Fitting a nanobody to a HigA family protein

A surface that mixes oily side chains with acidic ones asks two things of a binder. It has to cover the nonpolar patches, and it has to leave the neighboring carboxylates either in water or with a polar partner. The site considered here, on a HigA family protein from Gammaproteobacteria, spreads that problem across helices and an N-terminal loop.

The target sequence, possibly one domain of the protein, was: MATMHNPPHPGLLVKETMEELNLSTRALAKELGVAPSTVQRIVAGKSDISPEMAIRLSVVIGSSEYVWLGMQNDYDLWQARQIVDVSQLHRLQTA

The starting binder, a nanobody, was: QVQLVESGGGMVQPGGSLRLSCAASGFTLSSSLMSWVRRAPGKGPEWVSTIFGRTGFKSYAESVEGRFTISRDNAKNTLYLQMNSLKPEDTALYYCAKGRLWYDPGDFDYWGQGTQVTVSS

This is the structural model for those sequences.
């Protein structure tokens, strides 16, 4: 399994899919059963892919909720690793 | 009818370079998410790189970042992979792929036949 360098927000894939299918924000929001502003924030990278949205996207666009959540997790982890300093942290000892 | 034809593979010494090409027909390459995937002997498919359609955003596997560059020529409807600083572990059959999701090989709709890259001294 390949680890992606600097993964983009999964909203970029939603945006690219809309463009490939010639769907507007409003049209995709209708298919997803959400407000157009919800789609707008996701494609702009301003909102995370929630578990609920991952389920909706897996049905409407495809793949699985685990792939959609995985993309979001990979994005979040890479962003966090640019900021979080672990040099003072250590593994706790067990028994 | 969607068709993808890879070329440019060959044998090269470690540290060498190759440029792979993928000629696309039946669709407009610049409006599609396009990827390179490789399959080494005894291993399953490994995603390598993706270029996004309209934005042209480029993404790479950690194993090739800084060494490989994905690009395209929209006028020729052709995708490229420039491979520099090649290592023996880059030996694989390289495919170009068209699909909806960029890092799960199970989600690619169309594949080419592949072009072999062999890196050995």
């Amino acid at each position: 399994m390949a680890t992606m360098h600097n993964p983009p927000h999964p909203g970029l894939l939603v945006k690219e899919t809309m463009e490939e299918l010639n769907l507007s924000t409003r049209a995709l929001a209708k298919e997803l059963g959400v407000a157009p502003s919800t789609v707008q924030r996701i494609v702009a990278g301003k909102s995370d892919i929630s578990p609920e949205m991952a389920i909706r996207l897996s049905v409407v666009i495809g793949s699985s909720e685990y792939v959609w959540l995985g993309m979001q997790n990979d994005y979040d982890l890479w962003q966090a690793r640019q900021i979080v300093d672990v040099s003072q942290l250590h593994r706790l000892q067990t028994a | 009818q969607v068709q993808l034809v890879e070329s440019g593979g060959g044998m090269v010494q470690p540290g060498g370079s190759l440029r792979l090409s993928c000629a696309a027909s039946g669709f407009t390459l610049s409006s599609s998410l396009m990827s390179w995937v490789r399959r080494a002997p005894g291993k399953g498919p490994e995603w390598v790189s993706t270029i996004f359609g309209r934005t042209g955003f480029k993404s790479y596997a950690e194993s090739v970042e800084g060494r490989f560059t994905i690009s395209r020529d929209n006028a020729k409807n052709t995708l490229y992979l420039q491979m520099n600083s090649l290592k023996p572990e880059d030996t694989a059959l390289y495919y170009c792929a068209k699909g909806r999701l960029w890092y799960d090989p199970g989600d690619f709709d169309y594949w080419g036949q592949g072009t072999q890259v062999t890196v050995s001294s």

All structures here were modeled, so every effect on binding is a prediction rather than a measurement. A script made each mutant from the parent sequence, meaning the best design up to that point. Numbering runs sequentially along each chain, without an antibody scheme. Target residues are marked as HigA's, and all others belong to the nanobody, whose binding loops are CDR1, CDR2 and CDR3.

The first mutant changed Leu33 to Ile in CDR1 and Leu101 to Phe in CDR3. Leu33 had grazed HigA Leu13, while Leu101 lay against HigA Leu13, Ser63 and Trp68. The mutant was predicted to bind more tightly and became the parent sequence. Ile33 met HigA Glu16, Phe101 added HigA Ile61 and Gly62 to leucine's contacts, and Arg100 gained a salt bridge to HigA Glu20. The broader ring may have filled this patch better, though either change could have been responsible.

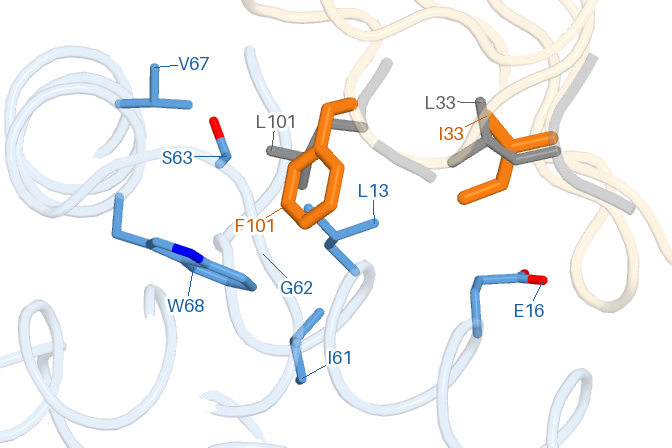
Leu101 to Phe and Leu33 to Ile, with old side chains in gray, new ones in orange, and HigA residues including Leu13, Glu16, Ile61 and Trp68 in blue. These views use one predicted model apiece and draw its polar contacts as dashes; some don't hold up in repeat predictions, and the text doesn't count them.

Next came Trp102 to Gly and Tyr103 to Thr, both in CDR3. Trp102 had touched HigA Met4, Pro8 and Met71. Tyr103 had rested on HigA Met1 and the helix from Val67 to Asp74, hydrogen bonding to HigA Asp74 and the Gly70 backbone. Predicted affinity was far lower, and the nanobody could not be placed reliably. Losing two adjacent rings probably removed too much buried surface.

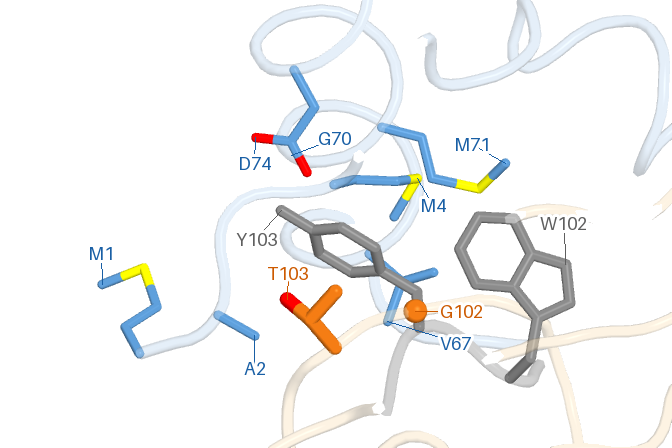
Tyr103 to Thr and Trp102 to Gly near HigA Met4, Gly70, Met71 and Asp74.

Arg100 to Val was paired with Asp107 to Tyr in CDR3. Arg100 had lain along HigA Thr17 and paired with HigA Glu20, while Asp107 skimmed HigA Ser63. The calculation disfavored the pair. Val100 touched HigA Leu13 and Tyr107 reached HigA Ser63 and Val67, but this packing apparently did not repay the loss of the salt bridge and of Tyr103's bond to HigA Gly70.

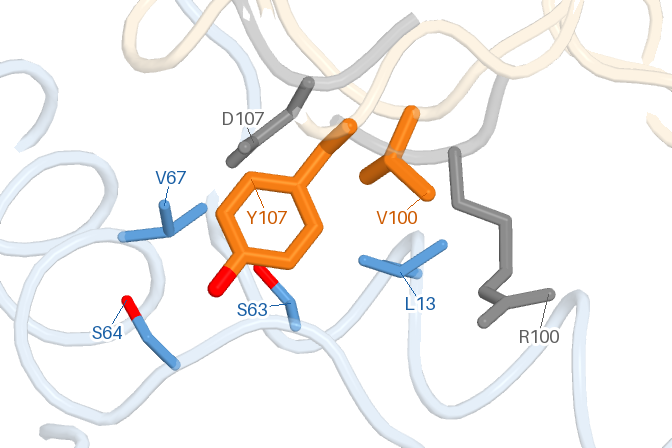
Arg100 to Val and Asp107 to Tyr near HigA Leu13, Ser63 and Val67, with the old binder laid onto the new pose.

Another CDR3 mutant combined Lys98 to Gly with Phe101 to Thr. Lys98 had been just within reach of HigA Glu20, and Phe101 had covered HigA Leu13, Ile61, Gly62, Ser63 and Trp68. It was predicted to bind more weakly. Gly98 made no lasting contact and Thr101 touched only HigA Val67, suggesting that threonine was too small to span the patch.

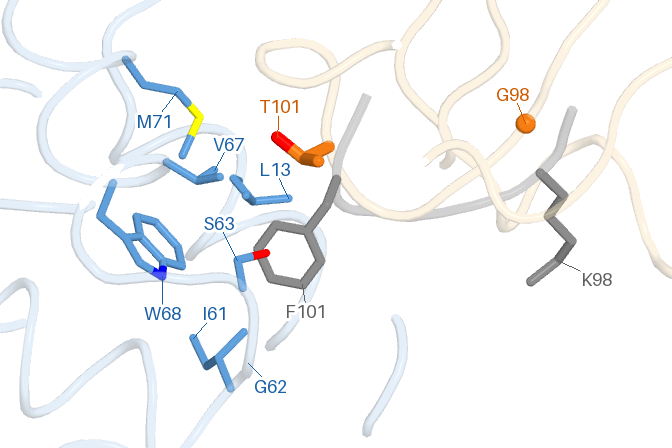
Phe101 to Thr and Lys98 to Gly near HigA Leu13, Ile61, Val67 and Trp68.

Phe57 to Leu, where CDR2 met HigA Pro8 and Leu12, was tried with Phe101 to Leu, over the patch around HigA Leu13. The changes were predicted to destabilize the complex. Leu57 kept both partners, but Leu101 fell short of HigA Ile61 and Gly62, and the Arg100 salt bridge disappeared. Leucine is also oily, so size and shape probably mattered at one or both positions.

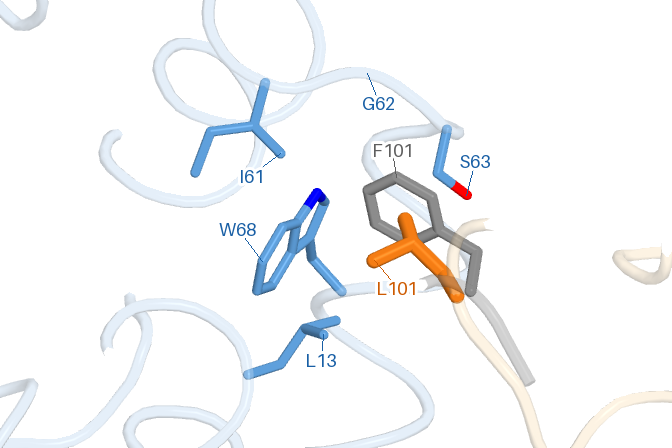
Phe101 to Leu beside HigA Leu13, Ile61, Gly62, Ser63 and Trp68.

Ile33 to Ala and Trp102 to Gly altered residues that touched, respectively, HigA Glu16 and HigA Met4, Pro8 and Met71. Predicted affinity was lower. Neither replacement held a contact, and Phe101 slipped off HigA Ile61. The shortened side chains likely left gaps in the interface.

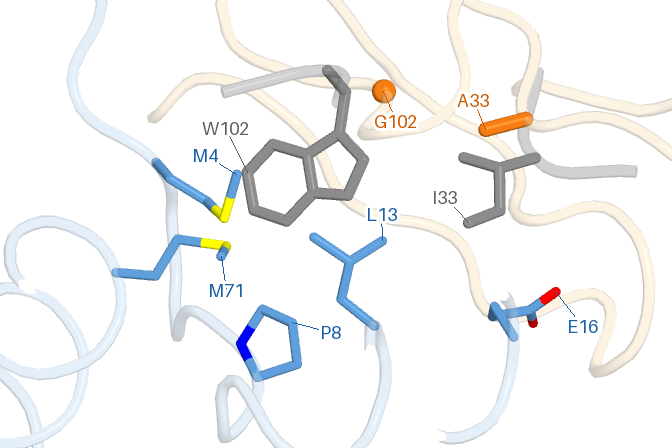
Trp102 to Gly and Ile33 to Ala near HigA Met4, Pro8, Glu16 and Met71.

Gly106 to Ser changed a CDR3 residue with no consistent target partner. Predicted affinity stayed about the same, and the change was not kept. Serine also stayed clear of HigA, so the loop seemed to have room for a small side chain.

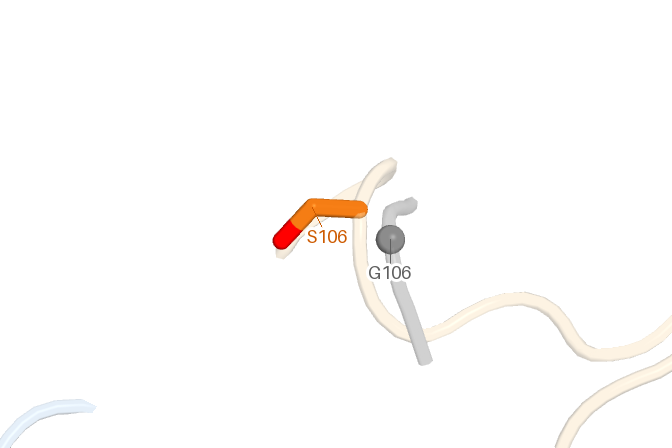
Gly106 to Ser, with no HigA residue close enough to draw.

Thr55 to Leu in CDR2 came with Tyr103 to Asn. Thr55 had brushed HigA Leu12 and Glu16, while Tyr103 bonded to HigA Gly70 and Asp74. The calculation strongly disfavored this mutant and gave no trustworthy binding arrangement. Asparagine can hydrogen bond but lacks tyrosine's reach and flat face, a plausible cause, although Leu55 may have contributed.

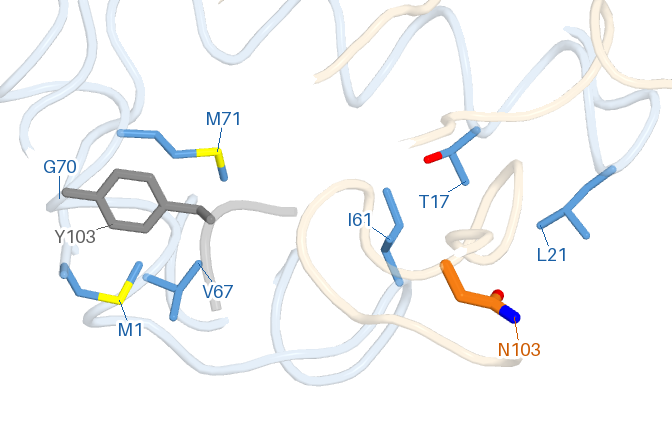
Tyr103 to Asn, laid onto the earlier design's pose, with HigA residues including Val67, Gly70 and Met71.

Phe108 to Ile altered a residue near the end of CDR3 that had no regular contact with HigA. The change was predicted to stabilize the complex and joined the parent sequence. Ile108 also stayed off the target, but Tyr103 gained HigA Met4. Direct contacts at position 108 could not explain the result, which may reflect a shift in how the loop sat.

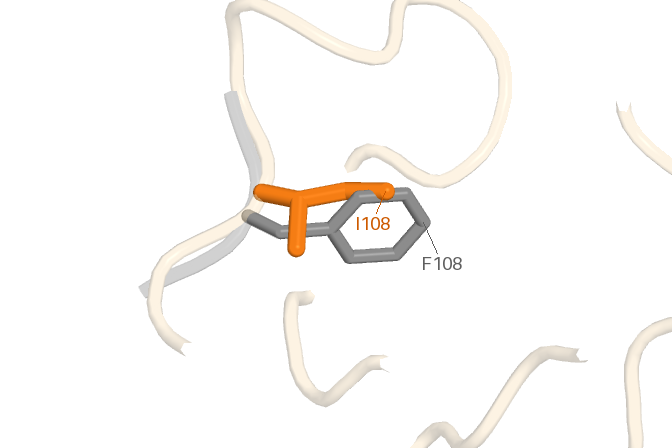
Phe108 to Ile, with no HigA residue within drawing distance.

Arg54 to Asn in CDR2 was then combined with Gly106 to Ser. Arg54 had lightly touched HigA Glu16 and Glu19, and Gly106 had no partner. Predicted affinity was higher, and both changes were carried forward. Asn54 made the same glancing contacts and Ser106 made none, leaving the gain unexplained. Ser106 alone had been neutral, which hints at Asn54, but that was in a different parent sequence.

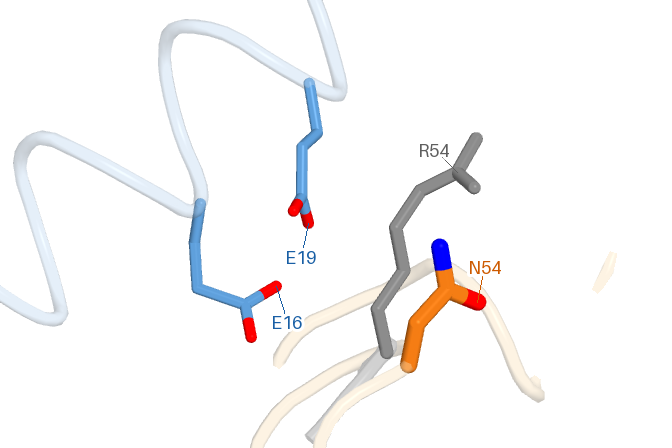
Arg54 to Asn beside HigA Glu16 and Glu19.

Tyr103 to Leu was made on its own. The tyrosine by now contacted HigA Met1, Met4, Val67, Gly70, Met71 and Asp74. The mutant was predicted to bind more weakly. Leu103 retained only HigA Met4 and Met71 and lost the hydrogen bonds, so a purely oily side chain appeared to do just part of the job.

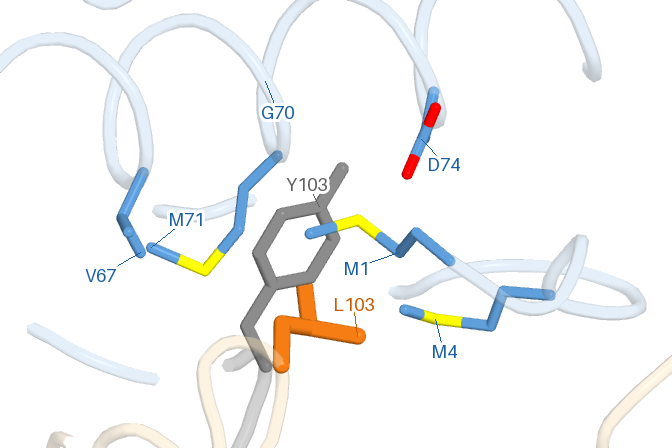
Tyr103 to Leu among HigA Met4, Gly70, Met71 and Asp74.

Trp102 to Gly returned alongside Tyr103 to Phe. In this parent sequence Trp102 leaned only on HigA Met4, while Tyr103 bonded to HigA Gly70 and Asp74. Predicted affinity was lower. Gly102 lost contact and Phe103, like leucine, held only HigA Met4 and Met71. Tyrosine's hydroxyl may help seat the ring, though its loss cannot be separated from the tryptophan's.

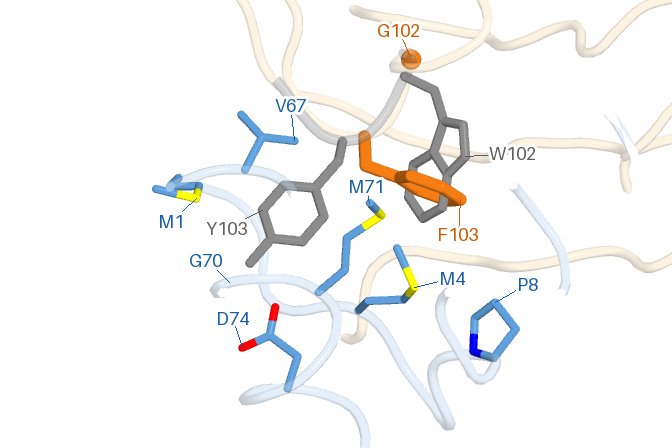
Tyr103 to Phe and Trp102 to Gly near HigA Met4, Pro8, Met71 and Asp74.

Tyr103 to Thr, this time alone, replaced the ring lying between HigA's N-terminal methionines and its Asp74 helix. The calculation disfavored it. Thr103 merely grazed HigA Val67, suggesting that a hydroxyl is of little use here on so short a side chain.

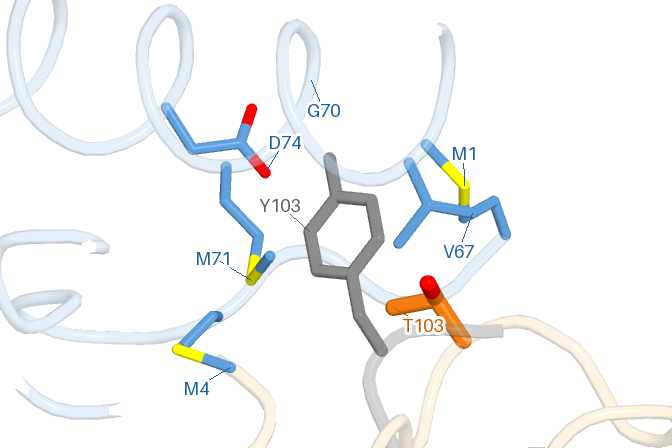
Tyr103 to Thr near HigA Met1, Met4, Val67 and Asp74.

Phe101 to Leu was next joined by Asp104 to Gly in CDR3. Phe101 had covered HigA Leu13, Ile61, Gly62 and Ser63, and Asp104 had skimmed HigA Val67. This mutant was predicted to bind far more weakly. Neither new residue kept a contact, and Tyr103 lost HigA Met4. Leu101 had reached the target in earlier designs, so the flexible glycine may have unsettled the loop.

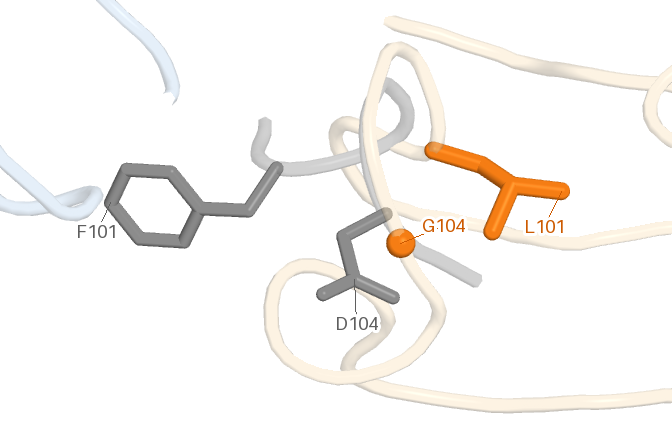
Phe101 to Leu and Asp104 to Gly, with the old binder laid onto the new pose and no HigA residue close enough to draw.

Phe57 to Leu and Phe101 to His replaced the ring on HigA Pro8 and Leu12 and the ring on HigA Leu13 and Ile61 through Ser63. Together they were predicted to destabilize the complex. Leu57 made only faint contact, His101 moved to HigA Val67, and Arg100 lost its salt bridge. Histidine, though aromatic, may be too polar for the patch that phenylalanine occupied.

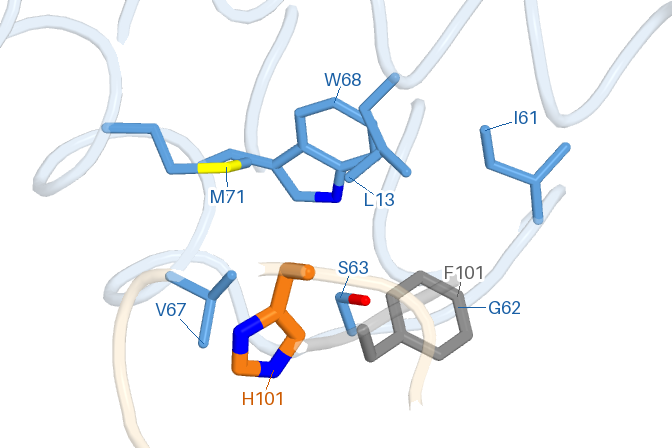
Phe101 to His near HigA Leu13, Ile61, Ser63 and Val67.

In CDR2, Phe52 to Ile was paired with Gly53 to Ser. Phe52 had spanned HigA Pro8, Leu12 and Glu16, and the Gly53 backbone had bonded to that glutamate. Predicted affinity was lower. Ser53 still hydrogen bonded to HigA Glu16, but Ile52 touched that residue alone, so lost nonpolar packing was a likely cost.

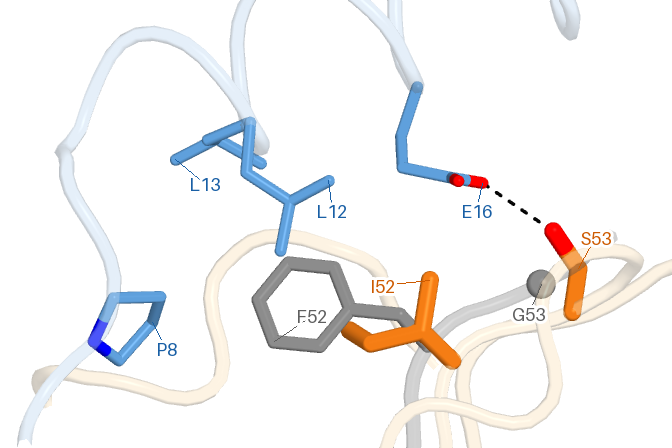
Phe52 to Ile and Gly53 to Ser beside HigA Pro8, Leu12, Leu13 and Glu16.

Phe52 to Asn and Asp104 to Met changed that same ring on HigA Pro8, Leu12 and Glu16, plus the aspartate at the edge of HigA Val67. The calculation strongly disfavored them. The nanobody bound in a different orientation, with Asn52 hydrogen bonded to HigA Glu20 and Met104 against HigA Gly70 and Met71. Removing one oily anchor while adding another elsewhere may have encouraged the move.

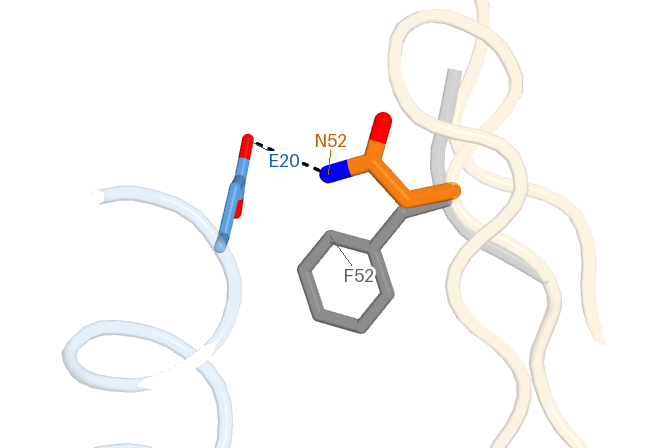
Phe52 to Asn with HigA Glu20, the old binder laid onto the new pose.

Asn54 to Asp came with Ser59 to Thr, also in CDR2. Both old residues had made marginal contacts, Asn54 with HigA Glu16 and Glu19 and Ser59 with HigA His5 through Pro8. Predicted affinity was essentially unchanged, and the parent sequence stayed. Thr59 bonded to the HigA His5 backbone and touched HigA Pro8, while Asp54 put a negative charge near HigA Glu19. Gain and repulsion may have canceled.

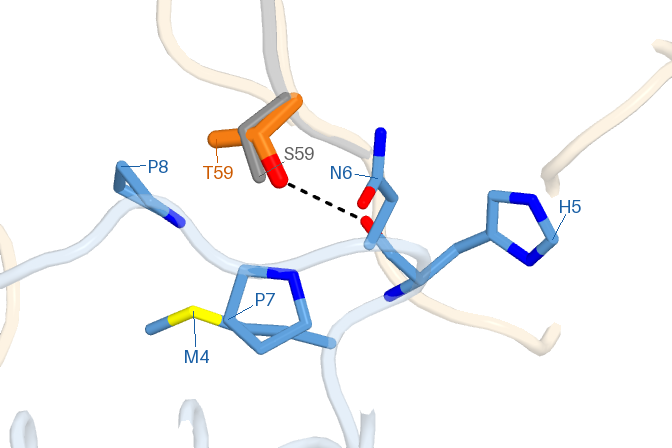
Ser59 to Thr along HigA Met4, His5, Asn6, Pro7 and Pro8.

Asp107 to Leu replaced a residue that was hydrogen bonded to HigA Ser63. The mutant was predicted to bind more weakly. Leu107 rested against the same serine without the bond, which suggests that this spot prefers a polar partner.

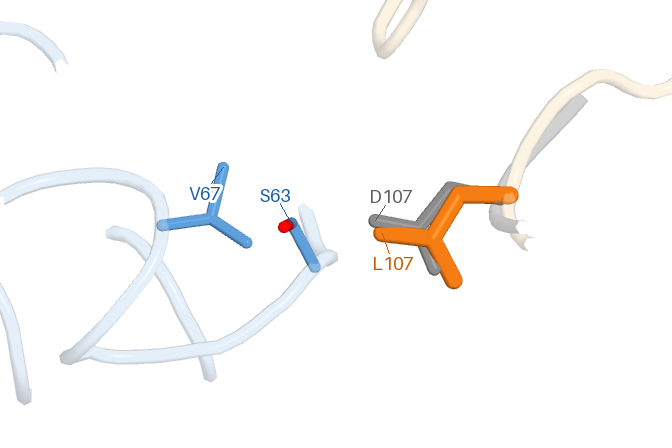
Asp107 to Leu beside HigA Ser63 and Val67.

The best design overall carried Leu33 to Ile, Arg54 to Asn, Leu101 to Phe, Gly106 to Ser and Phe108 to Ile. It was predicted to bind far more tightly than the starting nanobody, with moderate confidence in the modeled interface.

Its sequence was: QVQLVESGGGMVQPGGSLRLSCAASGFTLSSSIMSWVRRAPGKGPEWVSTIFGNTGFKSYAESVEGRFTISRDNAKNTLYLQMNSLKPEDTALYYCAKGRFWYDPSDIDYWGQGTQVTVSS

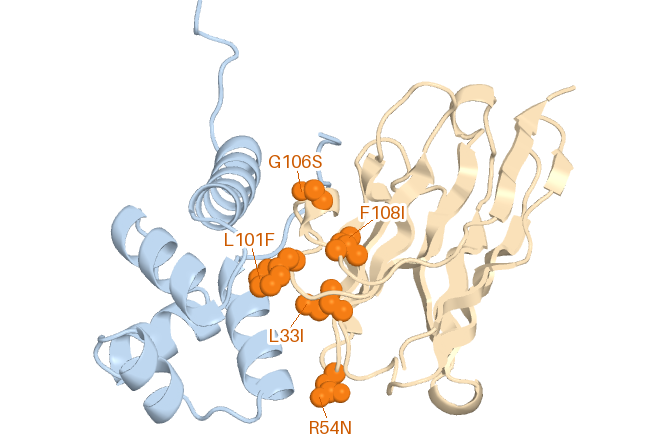
The final complex, with HigA in pale blue, the nanobody in pale orange and side chains that differ from the start as orange spheres.

For this target, the predictions favor aromatic side chains over the nonpolar patches. The clearest case is Tyr103, which lies on HigA's methionines while bonding to HigA Gly70 and Asp74. Phe101 over HigA Leu13 and Ile61, Trp102 on HigA Met4, and Phe52 and Phe57 on HigA Pro8 and Leu12 also appear preferred, although their evidence comes from paired changes.

Around those rings, the favored models keep polar partners: Asp107 for HigA Ser63, Arg100 for HigA Glu20, and Thr55 and the Gly53 backbone for HigA Glu16. Framework residues Tyr60 and Glu62, never varied, hold the backbone of HigA's N-terminal loop, and isoleucine is favored over phenylalanine at position 108, away from the contact surface. The predictions argue against shrinking the interface rings or trading hydrogen bonds and salt bridges for oily bulk, and, less certainly, against replacing Asp104 or placing an acid beside HigA Glu19.